The target was a tyrosine-type recombinase/integrase from Microcoleaceae, or possibly one domain of it. The site was a mostly helical surface with adjoining loops, offering a mix of charged, polar and nonpolar side chains.

Target sequence: MVNCRGGRLTNLELRDREYLLESEITRLLTATKANKDSFLATRNYLIILLSYRHGLRISELIGLKWEQVELEEARIHIKRLKGSNSGVHPMAADECRYCSKLRSRQPTKSPWIFTSRTGLALTRDGVTKALAAVCAIAKLEIPFHHHMLRHSCGYALAAKGTDTRLIQEYLGHREIKHTVVYTALDPARFKTLWEK

The starting binder, a 121-residue nanobody (VHH): QVQLQESGGGLVQAGGSLRLSCTYSGQVSSIFKLGWFRQAPGKERETVATISTGGDATQYADAVKGRFTISRDNAKDTVYLEMNSLKPEDTAVYYCASIRLGRSSEFGYNWGQGTQVTVSS

Here is the predicted structure of the unmutated complex.
Amino acid sequence: MVNCRGGRLTNLELRDREYLLESEITRLLTATKANKDSFLATRNYLIILLSYRHGLRISELIGLKWEQVELEEARIHIKRLKGSNSGVHPMAADECRYCSKLRSRQPTKSPWIFTSRTGLALTRDGVTKALAAVCAIAKLEIPFHHHMLRHSCGYALAAKGTDTRLIQEYLGHREIKHTVVYTALDPARFKTLWEK
Amino acid sequence: QVQLQESGGGLVQAGGSLRLSCTYSGQVSSIFKLGWFRQAPGKERETVATISTGGDATQYADAVKGRFTISRDNAKDTVYLEMNSLKPEDTAVYYCASIRLGRSSEFGYNWGQGTQVTVSS
Repeated sequence: MVNCRGGRLTNLELRDREYLLESEITRLLTATKANKDSFLATRNYLIILLSYRHGLRISELIGLKWEQVELEEARIHIKRLKGSNSGVHPMAADECRYCSKLRSRQPTKSPWIFTSRTGLALTRDGVTKALAAVCAIAKLEIPFHHHMLRHSCGYALAAKGTDTRLIQEYLGHREIKHTVVYTALDPARFKTLWEK
Repeated sequence: QVQLQESGGGLVQAGGSLRLSCTYSGQVSSIFKLGWFRQAPGKERETVATISTGGDATQYADAVKGRFTISRDNAKDTVYLEMNSLKPEDTAVYYCASIRLGRSSEFGYNWGQGTQVTVSS
């Protein structure tokens, strides 16, 4: 099936798309399971899952630490880049499950969530290489780069009918011009964004 | 760049109906939402209704729920606002807009010129 509008997407439309469809995210997640190393399979799954569900930039992803995750409260503290607003997001059950799996499978104790087998925090190049291997198995119709996961987060929330202002806050965008200052926002307002 | 052109505004009596249309063109593949916004004299522009380009999910301001309907015709690159049970409070300039995510996932808005809707009692 090429699209819901009764027509096939053109090659140009496919090549110009800067985000992934939910079906393509699912294909990437499934492709991670082909890795025979259970640590790497779980790590790469969670790289994709958290980057997508929380709209993470690659620098934000590689800097994630276990101290930011509150599994009992199902919350993750998202530290954003300079110029963006940090926040607390709820975690879905599958995110919590995979965090637990990854922590138990890490070969070396580390403060970082995403590491090499030796326990060093992944570099941008390390993430890029890991995702390229996953993408080769998933065989997506468009090129894939990590930054597209953050874009995909925005598009997926829009497709669910999420208020535009809420998406903006969730992604950490600072409203600079002509905006009302938001006070004391509760992460509970994000609770339902990814509910099925 | 996305260009937008509204039509369909006018004068209507309270209780009446009106259908606004907006054609859009240009870099349409970058749009993640289309929407109708309105601005009454002396007031800030406010969201009326939005529709996502993926899945056509809609959202409405509380003041218009049940009375207004947003829809799209993708073959014509057109978004519509059907307005029923109009009230004098609905009097405003109505704007069509596209909402895009930029490379850093920042929101980019493109606006039409606006179309006047006046509801008389």

Numbering is sequential along each chain and follows no antibody scheme. All structures and binding outcomes here were computed, not measured.

## Mutant 1: Lys33Leu

My reading of the prediction was that Lys33Leu left binding about unchanged. In CDR1, lysine had rested against target Ala158 and hydrogen-bonded to Thr164 and the Thr162 backbone. Leucine only grazed Ala158 and Thr164. The binder shifted and made new CDR3 hydrogen bonds, which may have offset the loss. The starting design stayed.

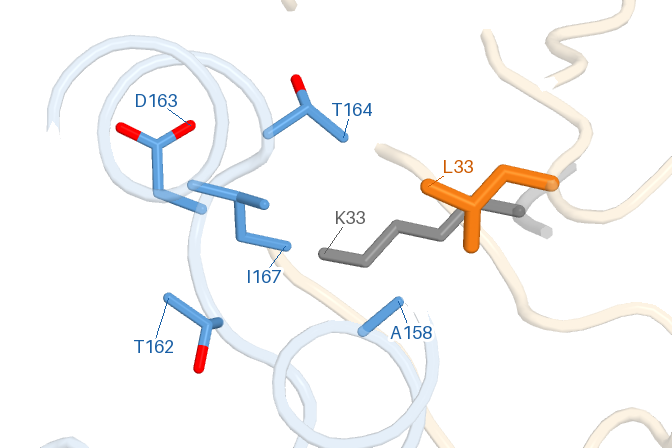
Lys33Leu, with the old side chain gray, the new one orange, and target residues including Ala158, Thr162 and Thr164 blue. Throughout, dashed lines are the polar contacts of just the one model drawn; the discussion ignores those that don't recur across predictions.

## Mutant 2: Leu101Asp/Ser105His

Re: Leu101Asp/Ser105His, the mutant was predicted to bind more loosely. In CDR3, Leu101 had lain against target His151, Gly154 and Tyr155, while Ser105 had met target Arg150 and His173. No reliable pose emerged, so the new contacts were unknown. Burying a charge in place of leucine was a plausible cost, but the pair could not be separated, and both edits were dropped.

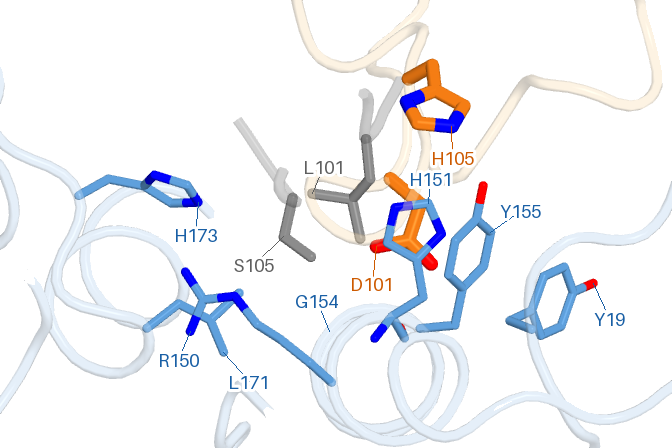
Leu101Asp/Ser105His laid onto the earlier pose, near target Arg150, His151, Tyr155 and His173.

## Mutant 3: Ser105Ala

Ser105Ala vs. the best design so far: stronger in the prediction, and carried forward. Alanine stayed against target Arg150 but lost the backbone hydrogen bond to His173. Next door, binder Ser104 gained hydrogen bonds to target Arg57 and Arg150. The hydroxyl at 105 seemed dispensable, and removing it may have let the loop settle better beside the arginines.

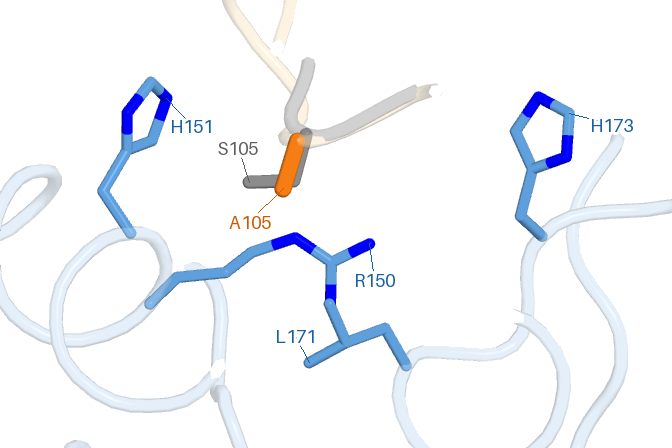
Ser105Ala beside target Arg150, His151, Leu171 and His173.

## Mutant 4: Ser52Ala/Ser104Asp

For Ser52Ala/Ser104Asp, the computed verdict was an improved binder, and both edits were kept. Asp104 formed salt bridges with target Arg57 and Arg150, where serine had offered only hydrogen bonds. In CDR2, Ala52 touched target Ala158 as serine had, and Gln59 gained a hydrogen bond to target Asp163. Charge pairing looked the likelier explanation, though neither edit was tested alone.

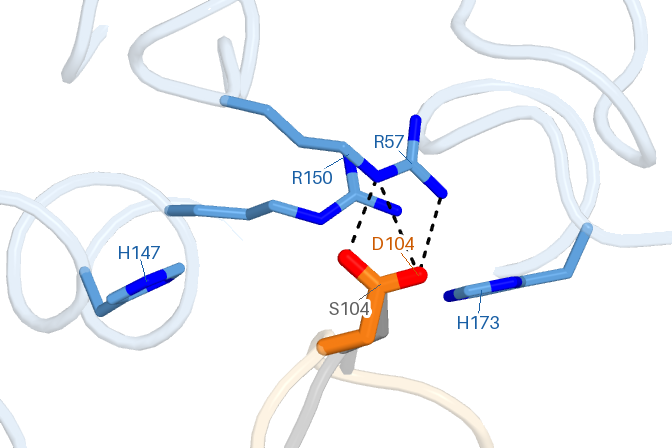
Ser104Asp with target Arg57, His147, Arg150 and His173.

## Mutant 5: Phe107Leu

When Phe107Leu went into the binder, predicted affinity rose, and the edit stayed. This CDR3 leucine kept the ring's contacts with target Thr164 and Gln168 but gave up Ile167. Binder Ala105 left target Arg150 and gained a backbone hydrogen bond to Gln168. A smaller nonpolar side chain may have seated the loop more comfortably against this helix.

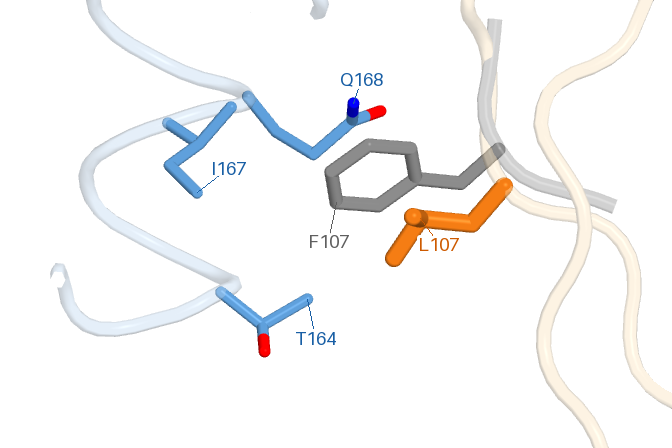
Phe107Leu against target Thr164, Ile167 and Gln168.

## Mutant 6: Ser29Lys/Phe32Met/Gly102Leu

The binder carrying Ser29Lys/Phe32Met/Gly102Leu outperformed the best design so far in modelled binding, and all three edits were carried forward. In CDR1, Ser29 had only brushed target Asp16, whereas Lys29 lay against it and bonded through its backbone to target Tyr19. Met32 kept phenylalanine's contacts with target Tyr155 and Ala158 but not Ile167. In CDR3, Leu102 hardly reached target His151, much like glycine.

Binder Ser30 gained a backbone-to-backbone hydrogen bond with target Asp16, and binder Leu101 added contacts with target Tyr155 and Leu171. Binder Asp104, however, lost its salt bridge to target Arg57. Better anchoring of CDR1 may have outweighed that loss, but no single edit could be credited.

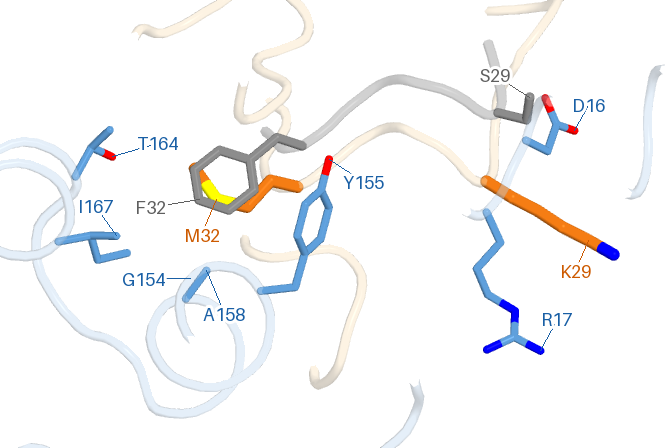
Ser29Lys and Phe32Met near target Asp16, Tyr155 and Ala158.

## Mutant 7: Arg100Lys

My take from the prediction was that Arg100Lys made no real difference to binding. Both side chains at this CDR3 position only skimmed target Tyr155. The swap preserved the positive charge and had little contact to disturb. Arginine stayed.

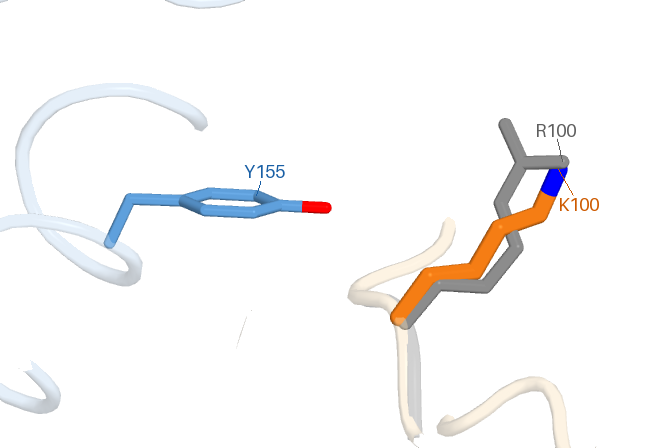
Arg100Lys next to target Tyr155.

## Mutant 8: Lys33Thr/Leu107Asn

As for Lys33Thr/Leu107Asn, predicted binding was far looser, and the pair was discarded. The short threonine lost lysine's hydrogen bonds to target Thr162 and Thr164. Polar Asn107 gave up leucine's packing against target Thr164 and Gln168, and CDR1 lost contacts with target Asp16 and Tyr19. Replacing Lys33 had been tolerated earlier, so the cost may have come from position 107, or from losing both grips on Thr164 together.

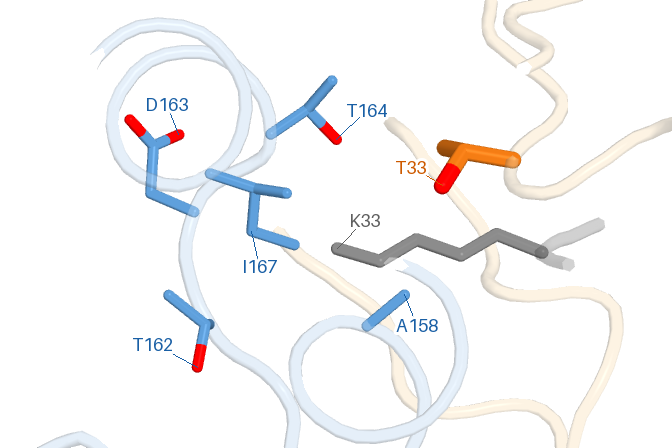
Lys33Thr near target Ala158, Thr162 and Thr164.

## Mutant 9: Val28Ala/Ser30Ala/Leu101Ile

Val28Ala/Ser30Ala/Leu101Ile vs. the best design so far: weaker as modelled, and not kept. Binder position 28 had no steady contact either way. Ala30 retained the backbone bond to target Tyr155 but lost the one with Asp16. Ile101 still lay against target Gly154 and Tyr155 but no longer reached Leu171. Isoleucine branches closer to the backbone and may have fitted less well, though the CDR1 edits could also have been responsible.

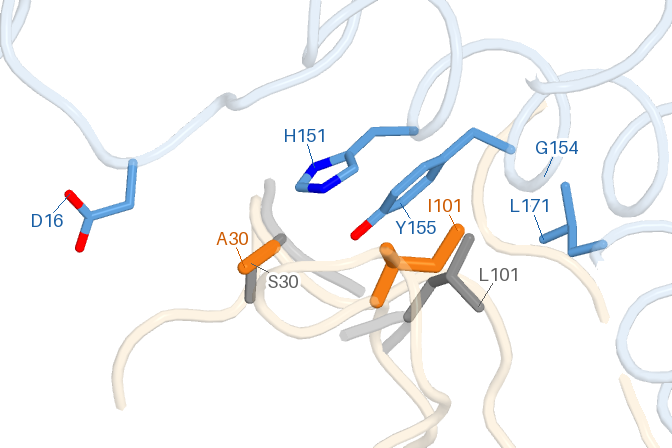
Leu101Ile and Ser30Ala with target Asp16, His151, Tyr155 and Leu171.

## Mutant 10: Asp104Thr/Ala105Glu

The predicted verdict on Asp104Thr/Ala105Glu was a greatly impaired binder, so neither edit stayed. Thr104 lost aspartate's faint contact with target Arg57 and Arg150. Glu105 formed salt bridges with both, but gave up alanine's contacts with target Gln168 and Leu171, and binder Leu107 came off target Thr164. The new charge pairs apparently could not repay the disruption along the loop.

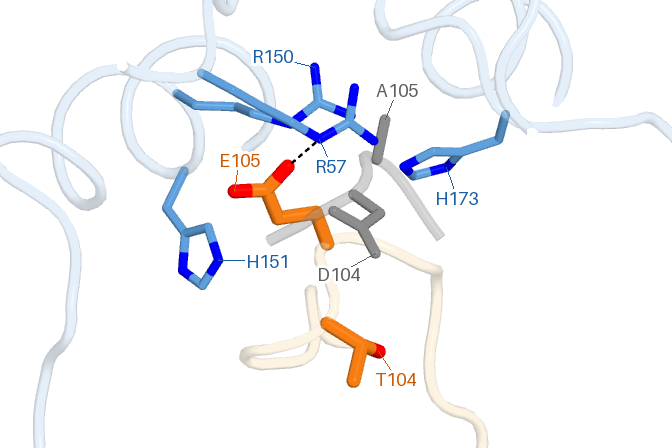
Asp104Thr/Ala105Glu near target Arg57, Arg150 and His173, with the old binder laid onto the new pose.

## Mutant 11: Gln27Ile/Asp104Tyr/Ala105Ser

With Gln27Ile/Asp104Tyr/Ala105Ser in the binder, computed affinity fell, and the edits were dropped. Positions 27 in CDR1 and 104 in CDR3 made only glancing contacts before and after. Ser105 hydrogen-bonded to target Arg150 and His173 instead of engaging Gln168 and Leu171, and binder Leu101 also lost target Leu171. This agreed with the earlier preference for alanine over serine, without isolating it.

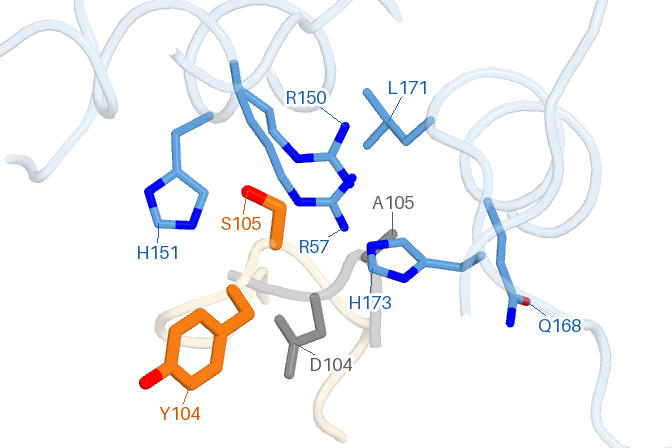
Ala105Ser and Asp104Tyr among target Arg57, Arg150, Gln168 and His173.

## Mutant 12: Leu102His/Arg103Tyr

Carrying Leu102His/Arg103Tyr, the binder roughly matched the best design so far in predicted binding. His102, like leucine, scarcely met target His151. Arg103 had packed against and hydrogen-bonded to target His147, while Tyr103 spread across target Arg57, His147, Arg150 and His151. Binder Leu101 lost its backbone bond to His151, but the contacts did not clearly explain why the broader footprint brought no gain. Neither edit was adopted.

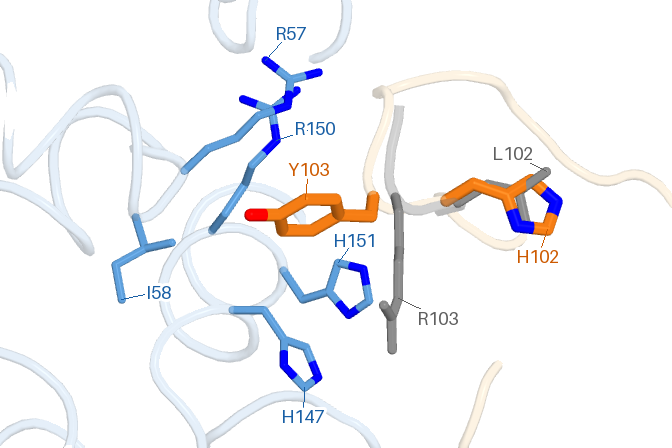
Leu102His/Arg103Tyr beside target Arg57, His147, Arg150 and His151.

## Mutant 13: Ala52Leu/Arg100Gly

Going by the prediction, Ala52Leu/Arg100Gly weakened binding sharply, and both edits were left behind. Ala52 had sat at the fringe of target Ala158 and Ala159, whereas leucine pressed against Tyr155 and Ala159. Gly100 lost arginine's light touch on target Tyr155. The pose shifted, and CDR1 lost backbone bonds to target Asp16, Tyr19 and Tyr155. Extra bulk at 52 may have displaced the binder, or glycine may have made CDR3 too flexible.

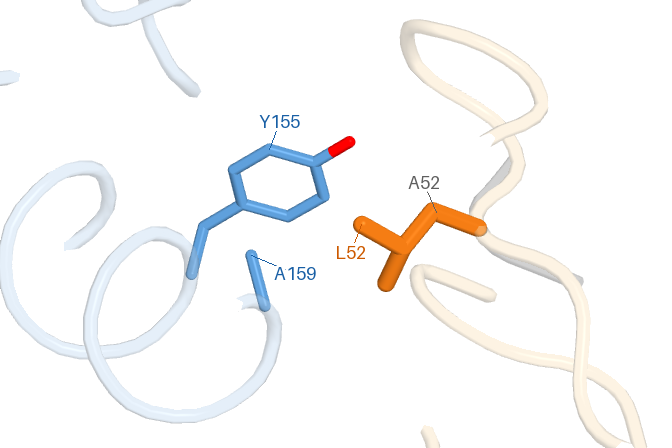
Ala52Leu by target Tyr155 and Ala159, with the old binder laid onto the new pose.

## Mutant 14: Lys29Ser

Re: Lys29Ser, this reversion was predicted to bind much like the best design so far. Serine kept the backbone hydrogen bond to target Tyr19, although CDR1's packing and backbone bond with target Asp16 disappeared. That suggested lysine was not essential to the gain in mutant 6. With no improvement on offer, Lys29 remained.

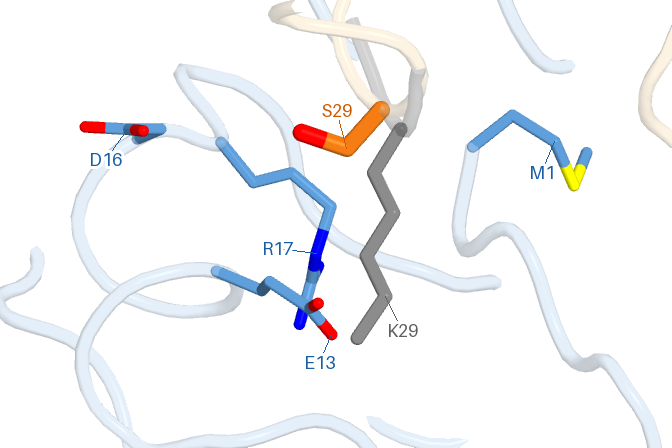
Lys29Ser near target Glu13, Asp16 and Arg17.

## Mutant 15: Ala105Leu

Ala105Leu against the best design so far: weaker predicted binding, so alanine stayed. Leucine kept the backbone bond to target Gln168 and touched Arg150 and His173 as well as Leu171. Meanwhile, binder Leu101 lost its packing against target Gly154 and Leu171. The larger side chain seemed to win its contacts at the expense of a more valuable neighbor.

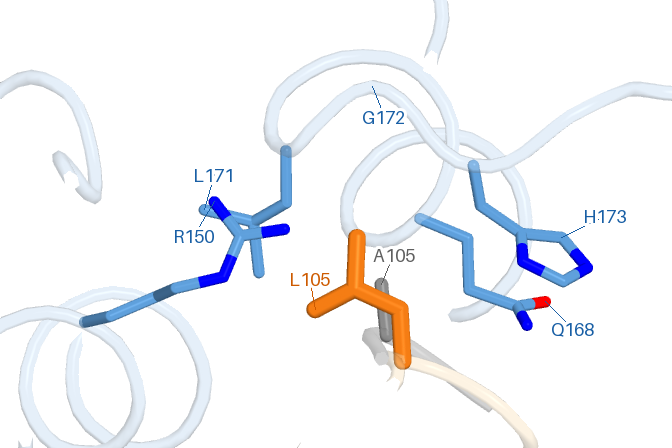
Ala105Leu among target Arg150, Gln168, Leu171 and His173.

## Mutant 16: Leu101Asn

For Leu101Asn, the modelled verdict was a severely impaired binder, and the edit was rejected. Asparagine hydrogen-bonded to the backbone of target His151 and still touched Tyr155, but lost leucine's packing against Gly154 and Leu171. CDR1's backbone bonds to target Asp16 and Tyr19 also went. Because the two side chains are similar in size, this pointed to a need for nonpolar surface.

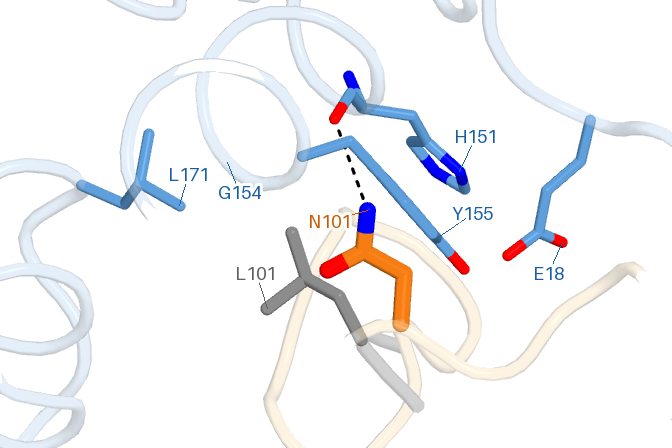
Leu101Asn with target His151, Gly154, Tyr155 and Leu171.

## Mutant 17: Leu101Asp

When Leu101Asp went in alone, predicted affinity fell steeply, and leucine was retained. Aspartate hydrogen-bonded to target His151 and His173 but gave up the packing against Gly154, Tyr155 and Leu171. CDR1 again lost its bonds to target Asp16 and Tyr19. Stripping water from a carboxylate is costly, and the new hydrogen bonds probably could not compensate.

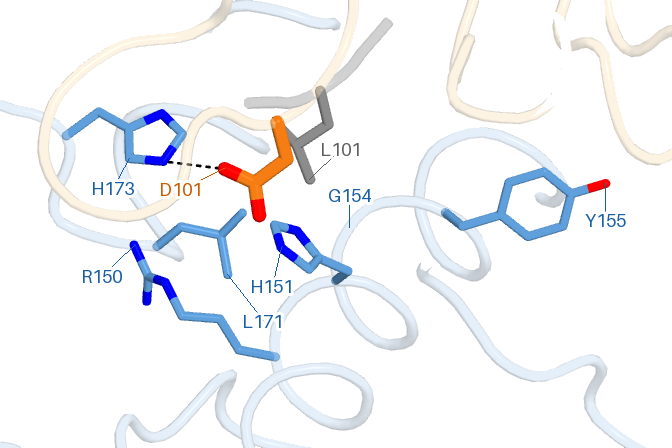
Leu101Asp with target His151, Tyr155, Leu171 and His173.

## The overall best design

The best design was mutant 6, which carried Ser29Lys/Phe32Met/Ser52Ala/Gly102Leu/Ser104Asp/Ser105Ala/Phe107Leu relative to the start. It was predicted to bind far better than the starting nanobody, with a confidently modelled interface.

Final sequence: QVQLQESGGGLVQAGGSLRLSCTYSGQVKSIMKLGWFRQAPGKERETVATIATGGDATQYADAVKGRFTISRDNAKDTVYLEMNSLKPEDTAVYYCASIRLLRDAELGYNWGQGTQVTVSS

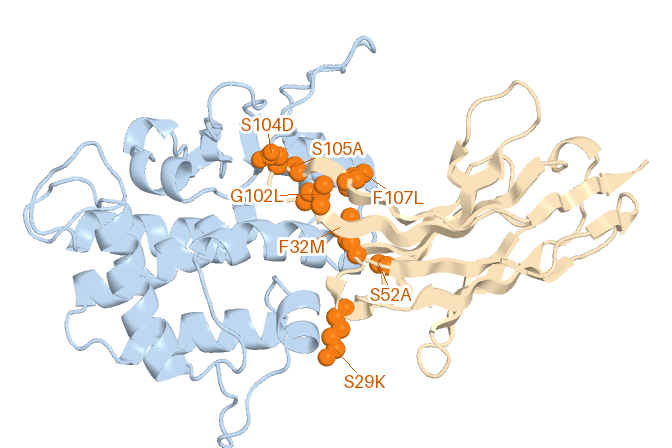
The whole final complex, with the target pale blue, the binder pale orange, and side chains that differ from the start as orange spheres.

## What this target wanted

Most clearly, the predictions favored leucine at binder position 101, against target Gly154, Tyr155 and Leu171. Nearby, they preferred alanine at 105 over serine or leucine, and leucine over phenylalanine at 107, facing target Thr164 and Gln168. Nonpolar side chains of a fitting size seemed to matter more than added contact.

Around that core, the favored design used CDR1 backbone hydrogen bonds to target Asp16, Tyr19 and Tyr155, with binder Met32 covering target Tyr155 and Ala158. Binder Lys33, Gln59 and Arg103 supplied polar contacts, although some replacements at 33 and 103 were tolerated, as were some at 29, 100 and 102. Asp104 arrived with a predicted gain, but its contacts with the target's arginines later faded, leaving the need for an acid there uncertain.

The predictions argued against asparagine or aspartate at 101 and bulk at 105. Less certainly, because the edits came in pairs, they also disfavored a large residue at 52, glycine at 100, a polar residue at 107, and salt bridges from 105 gained at the cost of the loop's packing.